# Shaping a minibinder for a ketosteroid isomerase-like protein

The target is a ketosteroid isomerase-like protein from Bacillales.

Target sequence: MTNFETLSQYIDATNSHLFTNVQSFIHDNAVFLFQEKCYKGIQEIRDYFDNTWSLIKDEDYRIDNIQWLSILDESALCIYNYHWSGFYKGEKVSGSGKATNAFLKTDGCWKIIHEHLTPLN

Starting binder sequence: GEEDEELLAEARAEAEEVLEENADSDDSEEVVEQLEAVISKFVKKLGVDDVDDNFEDYFEIASHHGSDPISALSQMVDVVIRLMKRELEEQ

Structure prediction before any mutation:
Amino acid sequence: MTNFETLSQYIDATNSHLFTNVQSFIHDNAVFLFQEKCYKGIQEIRDYFDNTWSLIKDEDYRIDNIQWLSILDESALCIYNYHWSGFYKGEKVSGSGKATNAFLKTDGCWKIIHEHLTPLN
Amino acid sequence: GEEDEELLAEARAEAEEVLEENADSDDSEEVVEQLEAVISKFVKKLGVDDVDDNFEDYFEIASHHGSDPISALSQMVDVVIRLMKRELEEQ
Repeated sequence: MTNFETLSQYIDATNSHLFTNVQSFIHDNAVFLFQEKCYKGIQEIRDYFDNTWSLIKDEDYRIDNIQWLSILDESALCIYNYHWSGFYKGEKVSGSGKATNAFLKTDGCWKIIHEHLTPLN
Repeated sequence: GEEDEELLAEARAEAEEVLEENADSDDSEEVVEQLEAVISKFVKKLGVDDVDDNFEDYFEIASHHGSDPISALSQMVDVVIRLMKRELEEQ
């Protein structure tokens, strides 16, 4: 599976709202950095996703404008725009930003080792 | 009623004033506390105690999804006003 396919399938997996579907795309030692919060390792990242889905119902997460800044044999780096929408207590909510993902090839599989989200104004 | 609509408009105006006064703030927790105080006051005045006035969980998620802090809080004010109005209509 290519790094392109890995990113696409990761995004599709997040839209299932089940971390068991997302877990296989995330390196055990991954670090996710969102503004003020840093989530280190699979359990903290799971807690983040589960909390998000408990508050934002039917979340739809889409990406566009993907730019691969580096693609090497066992590592890759990309940036993209993300757009999310969903429902908070029945009311429509949404947001957008820029993401950075770093990937490592571990045991023949591409896995996300880092994700950074920043807002768009 | 007309009185309820006036209170909803007042709630929005006070919340928007908090956002305007804090447009450049680096202390988002303080802004959240001020917004919660405004909303809690009007939840009580309107008798819509079932409306959750705790912004912090939503603000964390929206902010960390990449919304800038003021945009996230502005969206939450809109949501909470709609929740208060919906609760009044169901009473």

All structures and binding outcomes here are computed predictions, and none is a laboratory measurement.

## The binder's interface helices and their connecting loop

Problem: What happens with glutamate in place of Asp68 and alanine in place of Val79? The binder's loop residue Asp68 grazes target Pro119 and Leu120, while Val79 on helix 4 rests against target Glu91.

Solution: The design ranks worse, so the starting sequence remains the running best. No reliable bound arrangement emerges, so contacts cannot explain the result, and neither swap can be singled out.

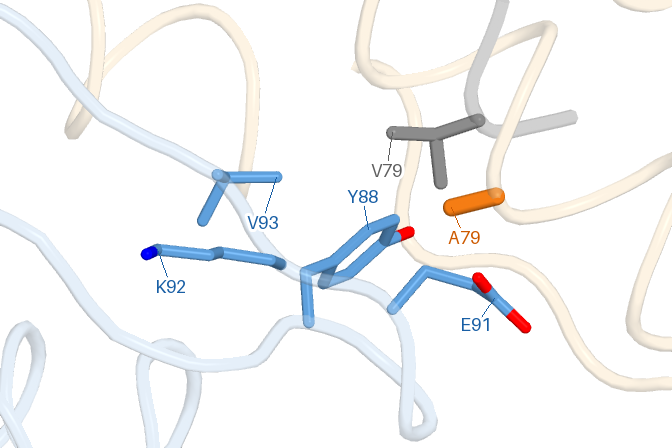
Alanine in place of Val79, with the old side chain gray, the new one orange, and target Tyr88, Glu91, Lys92 and Val93 blue. Only one of the repeated predictions is pictured each time, with dashes for its possible hydrogen bonds; the description keeps to bonds found in a majority of the models.

Problem: How does the binder fare with asparagine in place of His64 and methionine in place of Ser67? His64 on helix 3 lies against target Phe34 and Lys37, and Ser67 in the loop only brushes the area around target Trp84 and Gly95.

Solution: The pair is predicted to improve binding, and both swaps enter the running best. Asn64 sits against target Tyr48 and Thr52, with a backbone hydrogen bond to the former and a hydrogen bond to the latter. Met67 covers target Trp84 and Gly95. Better polar pairing and more buried surface may both contribute.

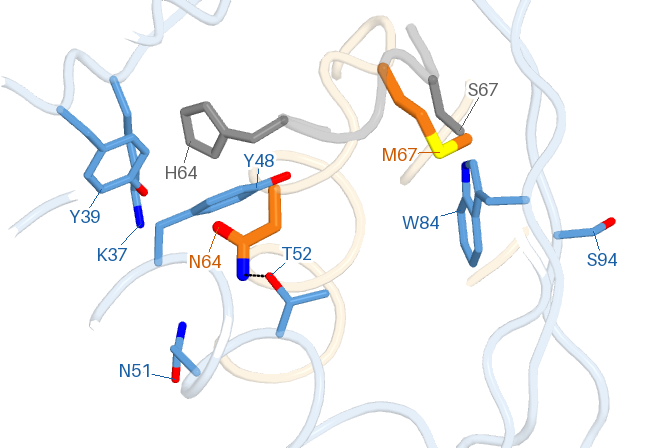
Asparagine in place of His64 and methionine in place of Ser67, with target residues including Lys37, Tyr48, Thr52 and Trp84.

Problem: What comes of leucine in place of Tyr58, a helix 3 residue that leans on target Tyr88?

Solution: This design is expected to be a much stronger binder and becomes the running best. Leu58 still meets target Tyr88, while binder Asn54 gains hydrogen bonds to target Tyr88 and Lys89, and binder Asp52 loses its salt bridge to that lysine. The smaller side chain may let this end of the helix settle more snugly.

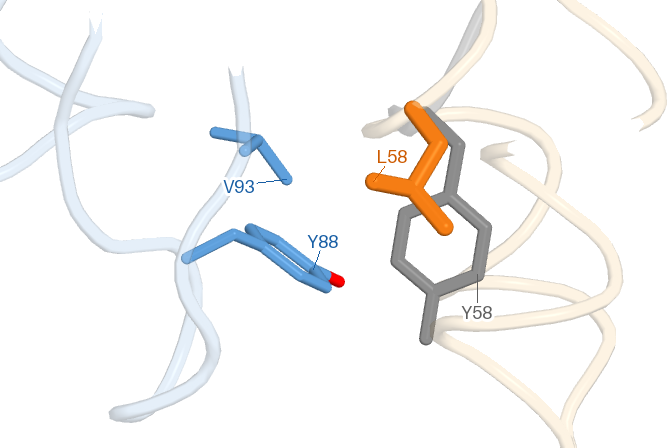
Leucine in place of Tyr58, beside target Tyr88 and Val93.

## The polar side of helix 3

Problem: What is the effect of arginine in place of Asp57 and lysine in place of Glu60? Both original residues touch target Leu55. Asp57 also hydrogen-bonds to target Tyr88, and Glu60 forms a salt bridge with target Lys37.

Solution: The swaps are predicted to weaken binding greatly and are dropped. Arg57 brings positive charge close to target Lys89, and Lys60 finds no lasting partner. Reversing both charges probably suits these target lysines poorly, though each swap's share is unknown.

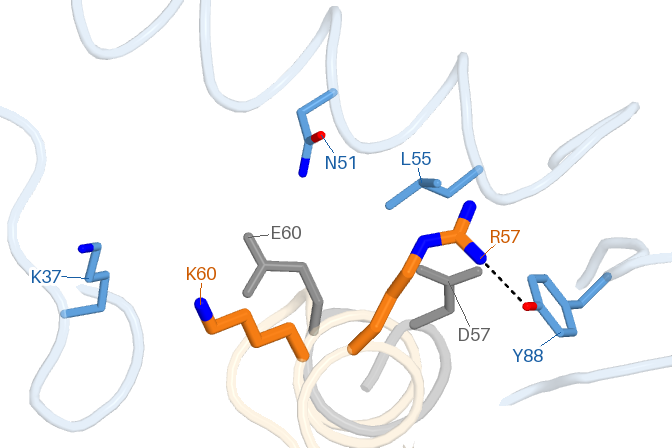
Arginine in place of Asp57 and lysine in place of Glu60, with target Lys37, Asn51, Leu55 and Tyr88.

Problem: Binder Asn54 hydrogen-bonds to target Tyr88 and Lys89. What does aspartate in place of Asn54 do?

Solution: The design ranks higher and takes over as the running best. Asp54 keeps the packing and hydrogen bond with target Tyr88 and forms a salt bridge with target Lys89. The likely benefit is a complementary charge added with almost no change in shape.

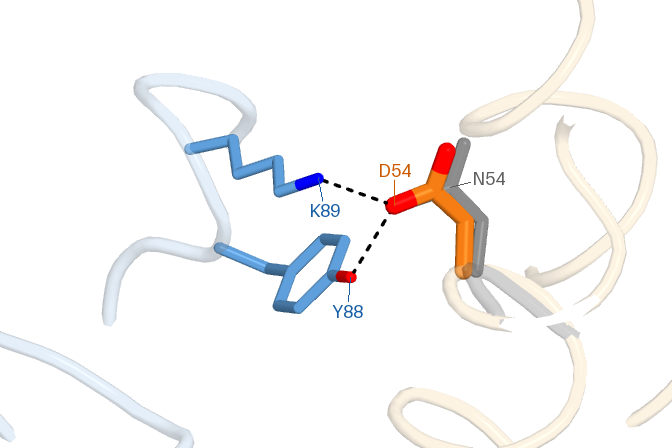
Aspartate in place of Asn54, next to target Tyr88 and Lys89.

## The loop between helices 3 and 4

Problem: What about serine in place of Gly66, which makes only glancing contact with target Gln35, Tyr82 and Leu117 through Pro119?

Solution: Predicted binding is essentially unchanged, and glycine stays. Ser66 hydrogen-bonds to the target backbone at Gln35 and Leu117, but its binder neighbours His65 and Met67 lose some packing. The gains and losses may cancel.

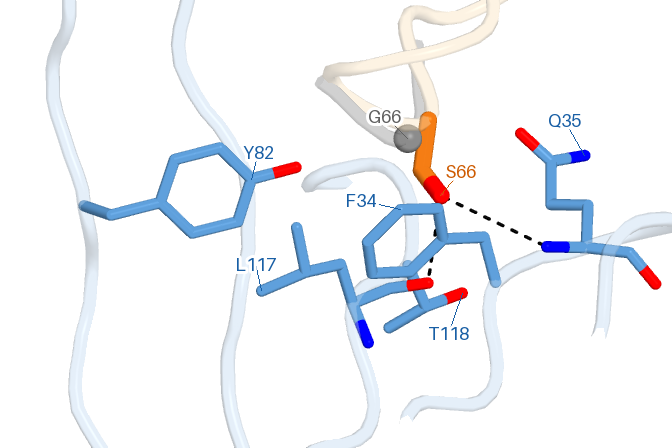
Serine in place of Gly66, among target Phe34, Gln35, Tyr82, Leu117 and Thr118.

Problem: In the running best, Asp68 rests on target Pro119. How does glutamate in place of Asp68 fare alone?

Solution: It ranks about the same and is not kept. Glu68 touches the same proline with the same charge, so the extra length seems unimportant. This casts suspicion on the alanine at position 79 in the first design, although the surrounding binder has since changed.

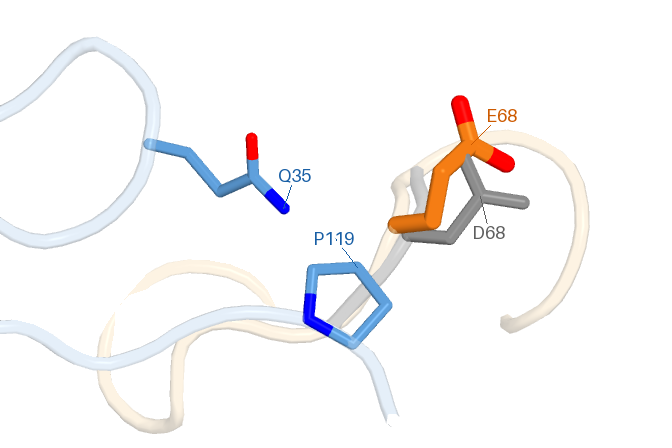
Glutamate in place of Asp68, near target Gln35 and Pro119.

## The target-facing surfaces of the helices

Problem: What follows from glutamate in place of Asp57 and leucine in place of Ser63? Asp57 touches target Leu55 and hydrogen-bonds to target Tyr88, while Ser63, further along helix 3, hardly reaches target Phe34 and Lys37.

Solution: The design ranks lower, and the running best stands. Glu57 preserves the aspartate's contacts, and Leu63 presses against target Glu36 and Lys37, while binder Asn64 loses a hydrogen bond to that lysine. A greasy side chain may disturb this charged patch, but the longer acid could also carry a cost.

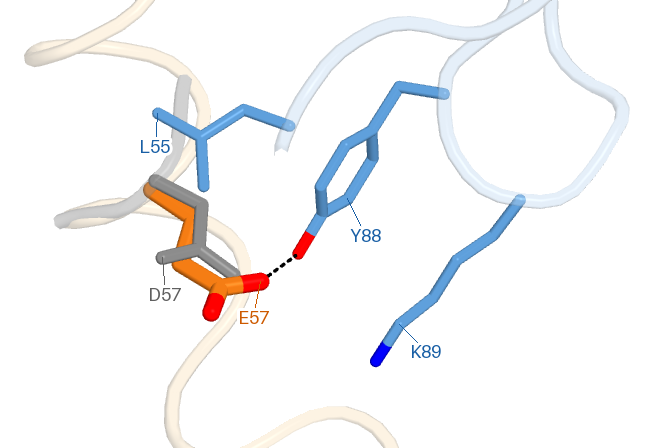
Glutamate in place of Asp57, with target Leu55, Tyr88 and Lys89.

Problem: Ile61, on the binder's helix 3, nestles among target Leu55, Ile56, Trp84 and Tyr88. What happens with threonine in place of Ile61?

Solution: A far weaker binder is expected, so isoleucine stays. Of those target residues, Thr61 reaches only Ile56 and Trp84, and binder Met67 also loses some packing. A smaller, more polar side chain probably leaves this hydrophobic pocket underfilled.

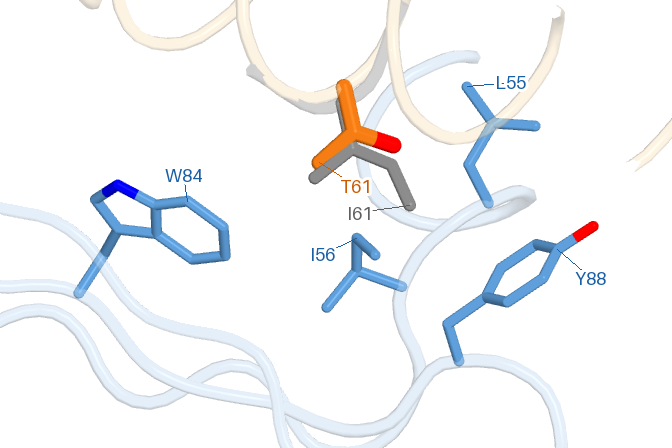
Threonine in place of Ile61, among target Leu55, Ile56, Trp84 and Tyr88.

Problem: How about methionine in place of Ile61, in that same pocket, together with tryptophan in place of Val79, which touches target Glu91?

Solution: This design ranks far worse, and neither swap is kept. Met61 trades target Tyr88 for Val93, and Trp79 leaves target Glu91 for Trp84 and Val93. Binder Met67 loses contact with target Tyr82, Gly95 and Ser96. Crowding around the target's tryptophan is a plausible cause, and either swap could be responsible.

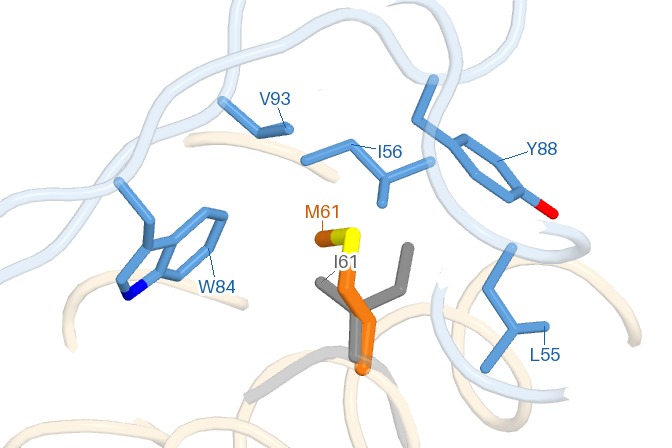
Methionine in place of Ile61, with target Leu55, Ile56, Trp84, Tyr88 and Val93.

## Where the loop meets the target's strands

Problem: Binder Met67 lies across target Tyr82, Trp84, Gly95 and Ser96. What does glutamine in place of Met67 change?

Solution: The design ranks roughly level with the running best, which keeps methionine. Gln67 still covers target Trp84 and Gly95, and hydrogen-bonds to target Tyr82 and the backbone of Ser96. Polar bonds from a side chain of similar length apparently make up for the lost packing.

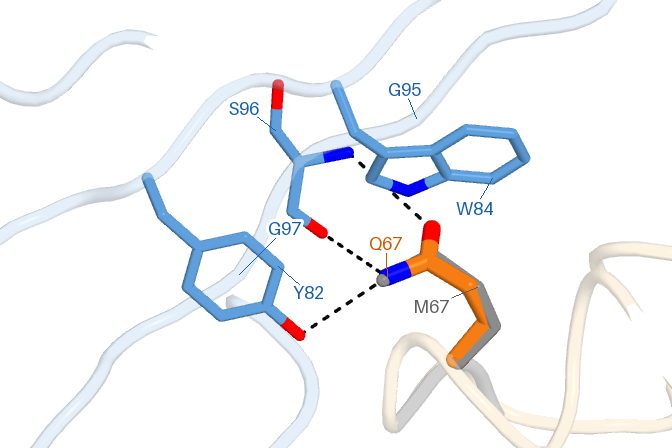
Glutamine in place of Met67, against target Tyr82, Trp84, Gly95, Ser96 and Gly97.

Problem: What results from glutamine in place of Gly66, the loop residue that skims the target around Gln35 and Leu117?

Solution: No clear change in binding is predicted, and the swap is left out. Gln66 contacts target Phe34, Leu117 and Thr118 and hydrogen-bonds to the backbone of target Gln35. As with serine, nearby binder residues give up some packing, here Asn64 and Met67, which may offset the gain.

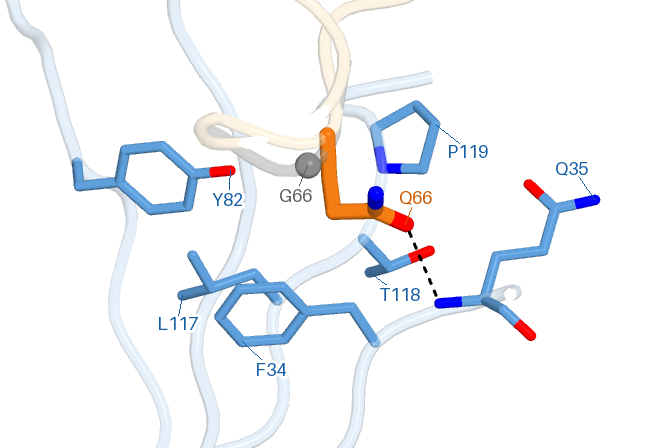
Glutamine in place of Gly66, with target residues including Phe34, Gln35, Leu117 and Thr118.

## Around the target's Tyr88 and Lys89

Problem: What happens with isoleucine in place of Asp53 and tyrosine in place of Arg86? Asp53 on helix 3 just brushes target Tyr88. Arg86 on helix 4 forms a salt bridge with target Glu91 and hydrogen-bonds to the backbone of target Lys89.

Solution: The pair is predicted to impair binding severely and is discarded. The binder cannot be placed on the target with confidence, so its new contacts are unknown. Tyrosine cannot supply arginine's salt bridge, which may matter, but so may a hydrophobic residue at position 53.

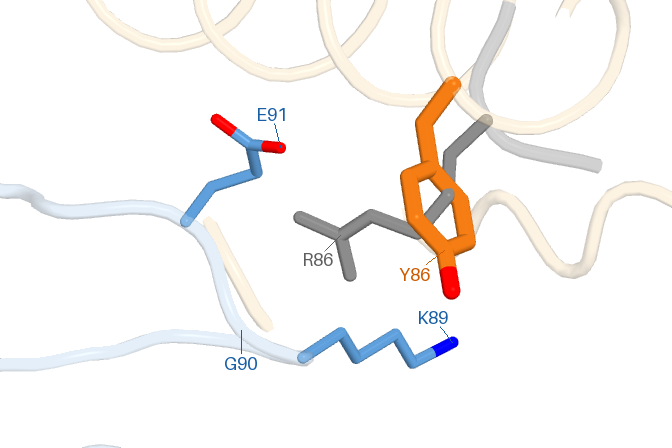
Tyrosine in place of Arg86, near target Lys89, Gly90 and Glu91.

Problem: How does a design with glycine in place of Asp54 and lysine in place of His65 compare? Asp54 engages target Tyr88 and Lys89. His65, at the end of helix 3, touches target Trp84, hydrogen-bonds to target Glu59 and has a backbone hydrogen bond with target Tyr82.

Solution: It is expected to be a weaker binder and is set aside. Gly54 scarcely reaches target Tyr88 and has no salt bridge. Lys65 keeps the links to target Trp84 and Tyr82, adds target Ile56 and pairs its charge with target Glu59. The contacts suggest that the loss lies at position 54, though this design alone cannot show it.

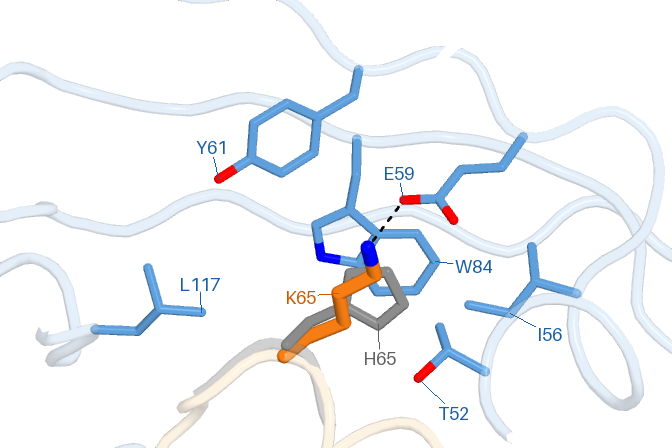
Lysine in place of His65, with target residues including Ile56, Glu59 and Trp84.

Problem: What about glutamine in place of Asp54, whose carboxylate pairs with target Lys89 and hydrogen-bonds to target Tyr88?

Solution: The swap is predicted to weaken binding, so aspartate remains. Gln54 still lies against target Tyr88 but makes neither polar interaction. It lacks the charge and is probably too long to keep the hydrogen bond.

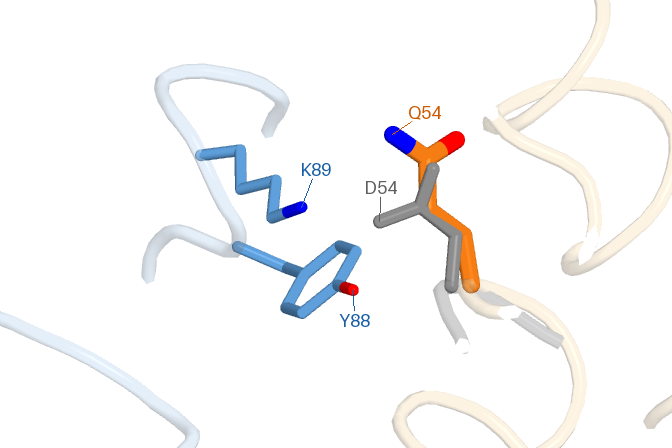
Glutamine in place of Asp54, beside target Tyr88 and Lys89.

Problem: With Asp54 still linked to target Tyr88 and Lys89 in the running best, what does glycine in place of Asp54 do by itself?

Solution: The design ranks far lower and is not adopted. Gly54 keeps only a faint touch on target Tyr88, and a new backbone hydrogen bond between binder Asp50 and target Lys89 evidently does not compensate. Glycine may also loosen the helix. This swap is enough to account for the setback in its earlier pairing, where binder Lys65 may even have softened the loss.

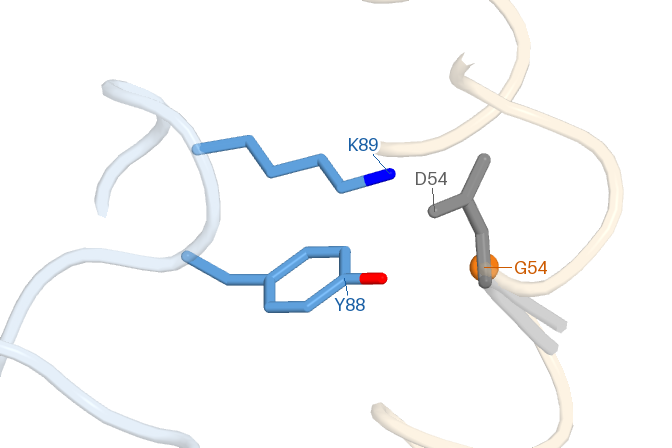
Glycine in place of Asp54, beside target Tyr88 and Lys89.

## The whole interface

The overall best design carries aspartate in place of Asn54, leucine in place of Tyr58, asparagine in place of His64 and methionine in place of Ser67. It ranks far better than the start, and its interface is predicted with confidence.

Final binder sequence: GEEDEELLAEARAEAEEVLEENADSDDSEEVVEQLEAVISKFVKKLGVDDVDDDFEDLFEIASNHGMDPISALSQMVDVVIRLMKRELEEQ

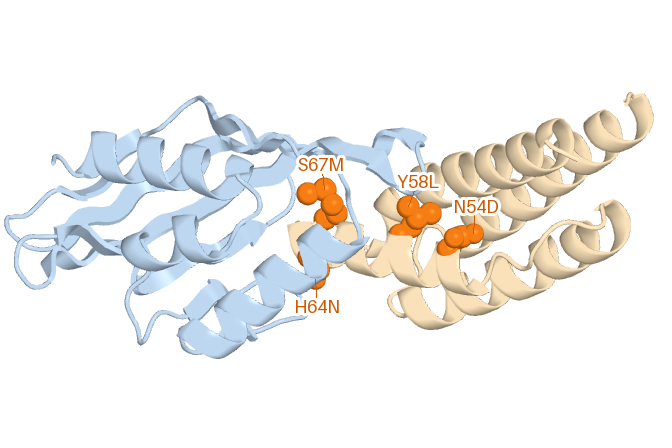
The whole final complex, with the target pale blue, the binder pale orange and the side chains that differ from the start as orange spheres.

The predictions favor a hydrophobic core on binder helix 3, with isoleucine at 61 filling the pocket of target Leu55, Ile56, Trp84 and Tyr88, and leucine rather than tyrosine at 58. Around it they favor acids: aspartate at 54 for target Tyr88 and Lys89, and Asp57 and Glu60, judged together, for target Tyr88 and Lys37. Binder Asn64 and Met67 are favored as a pair, one hydrogen-bonding near target Thr52 and the other reaching over target Trp84, where glutamine does about as well. In the modelled complex, binder His65 bonds to target Glu59, while Val79 and Arg86 hold helix 4 against target Glu91.

The predictions disfavor a neutral residue at binder position 54, especially glycine, a small polar one at 61, and positive charges at 57 and 60 together. Paired swaps also suggest caution about placing leucine at 63, resizing Val79 or replacing Arg86. The larger side chains tried at loop positions 66 and 68 bring no predicted gain, even where they add contacts.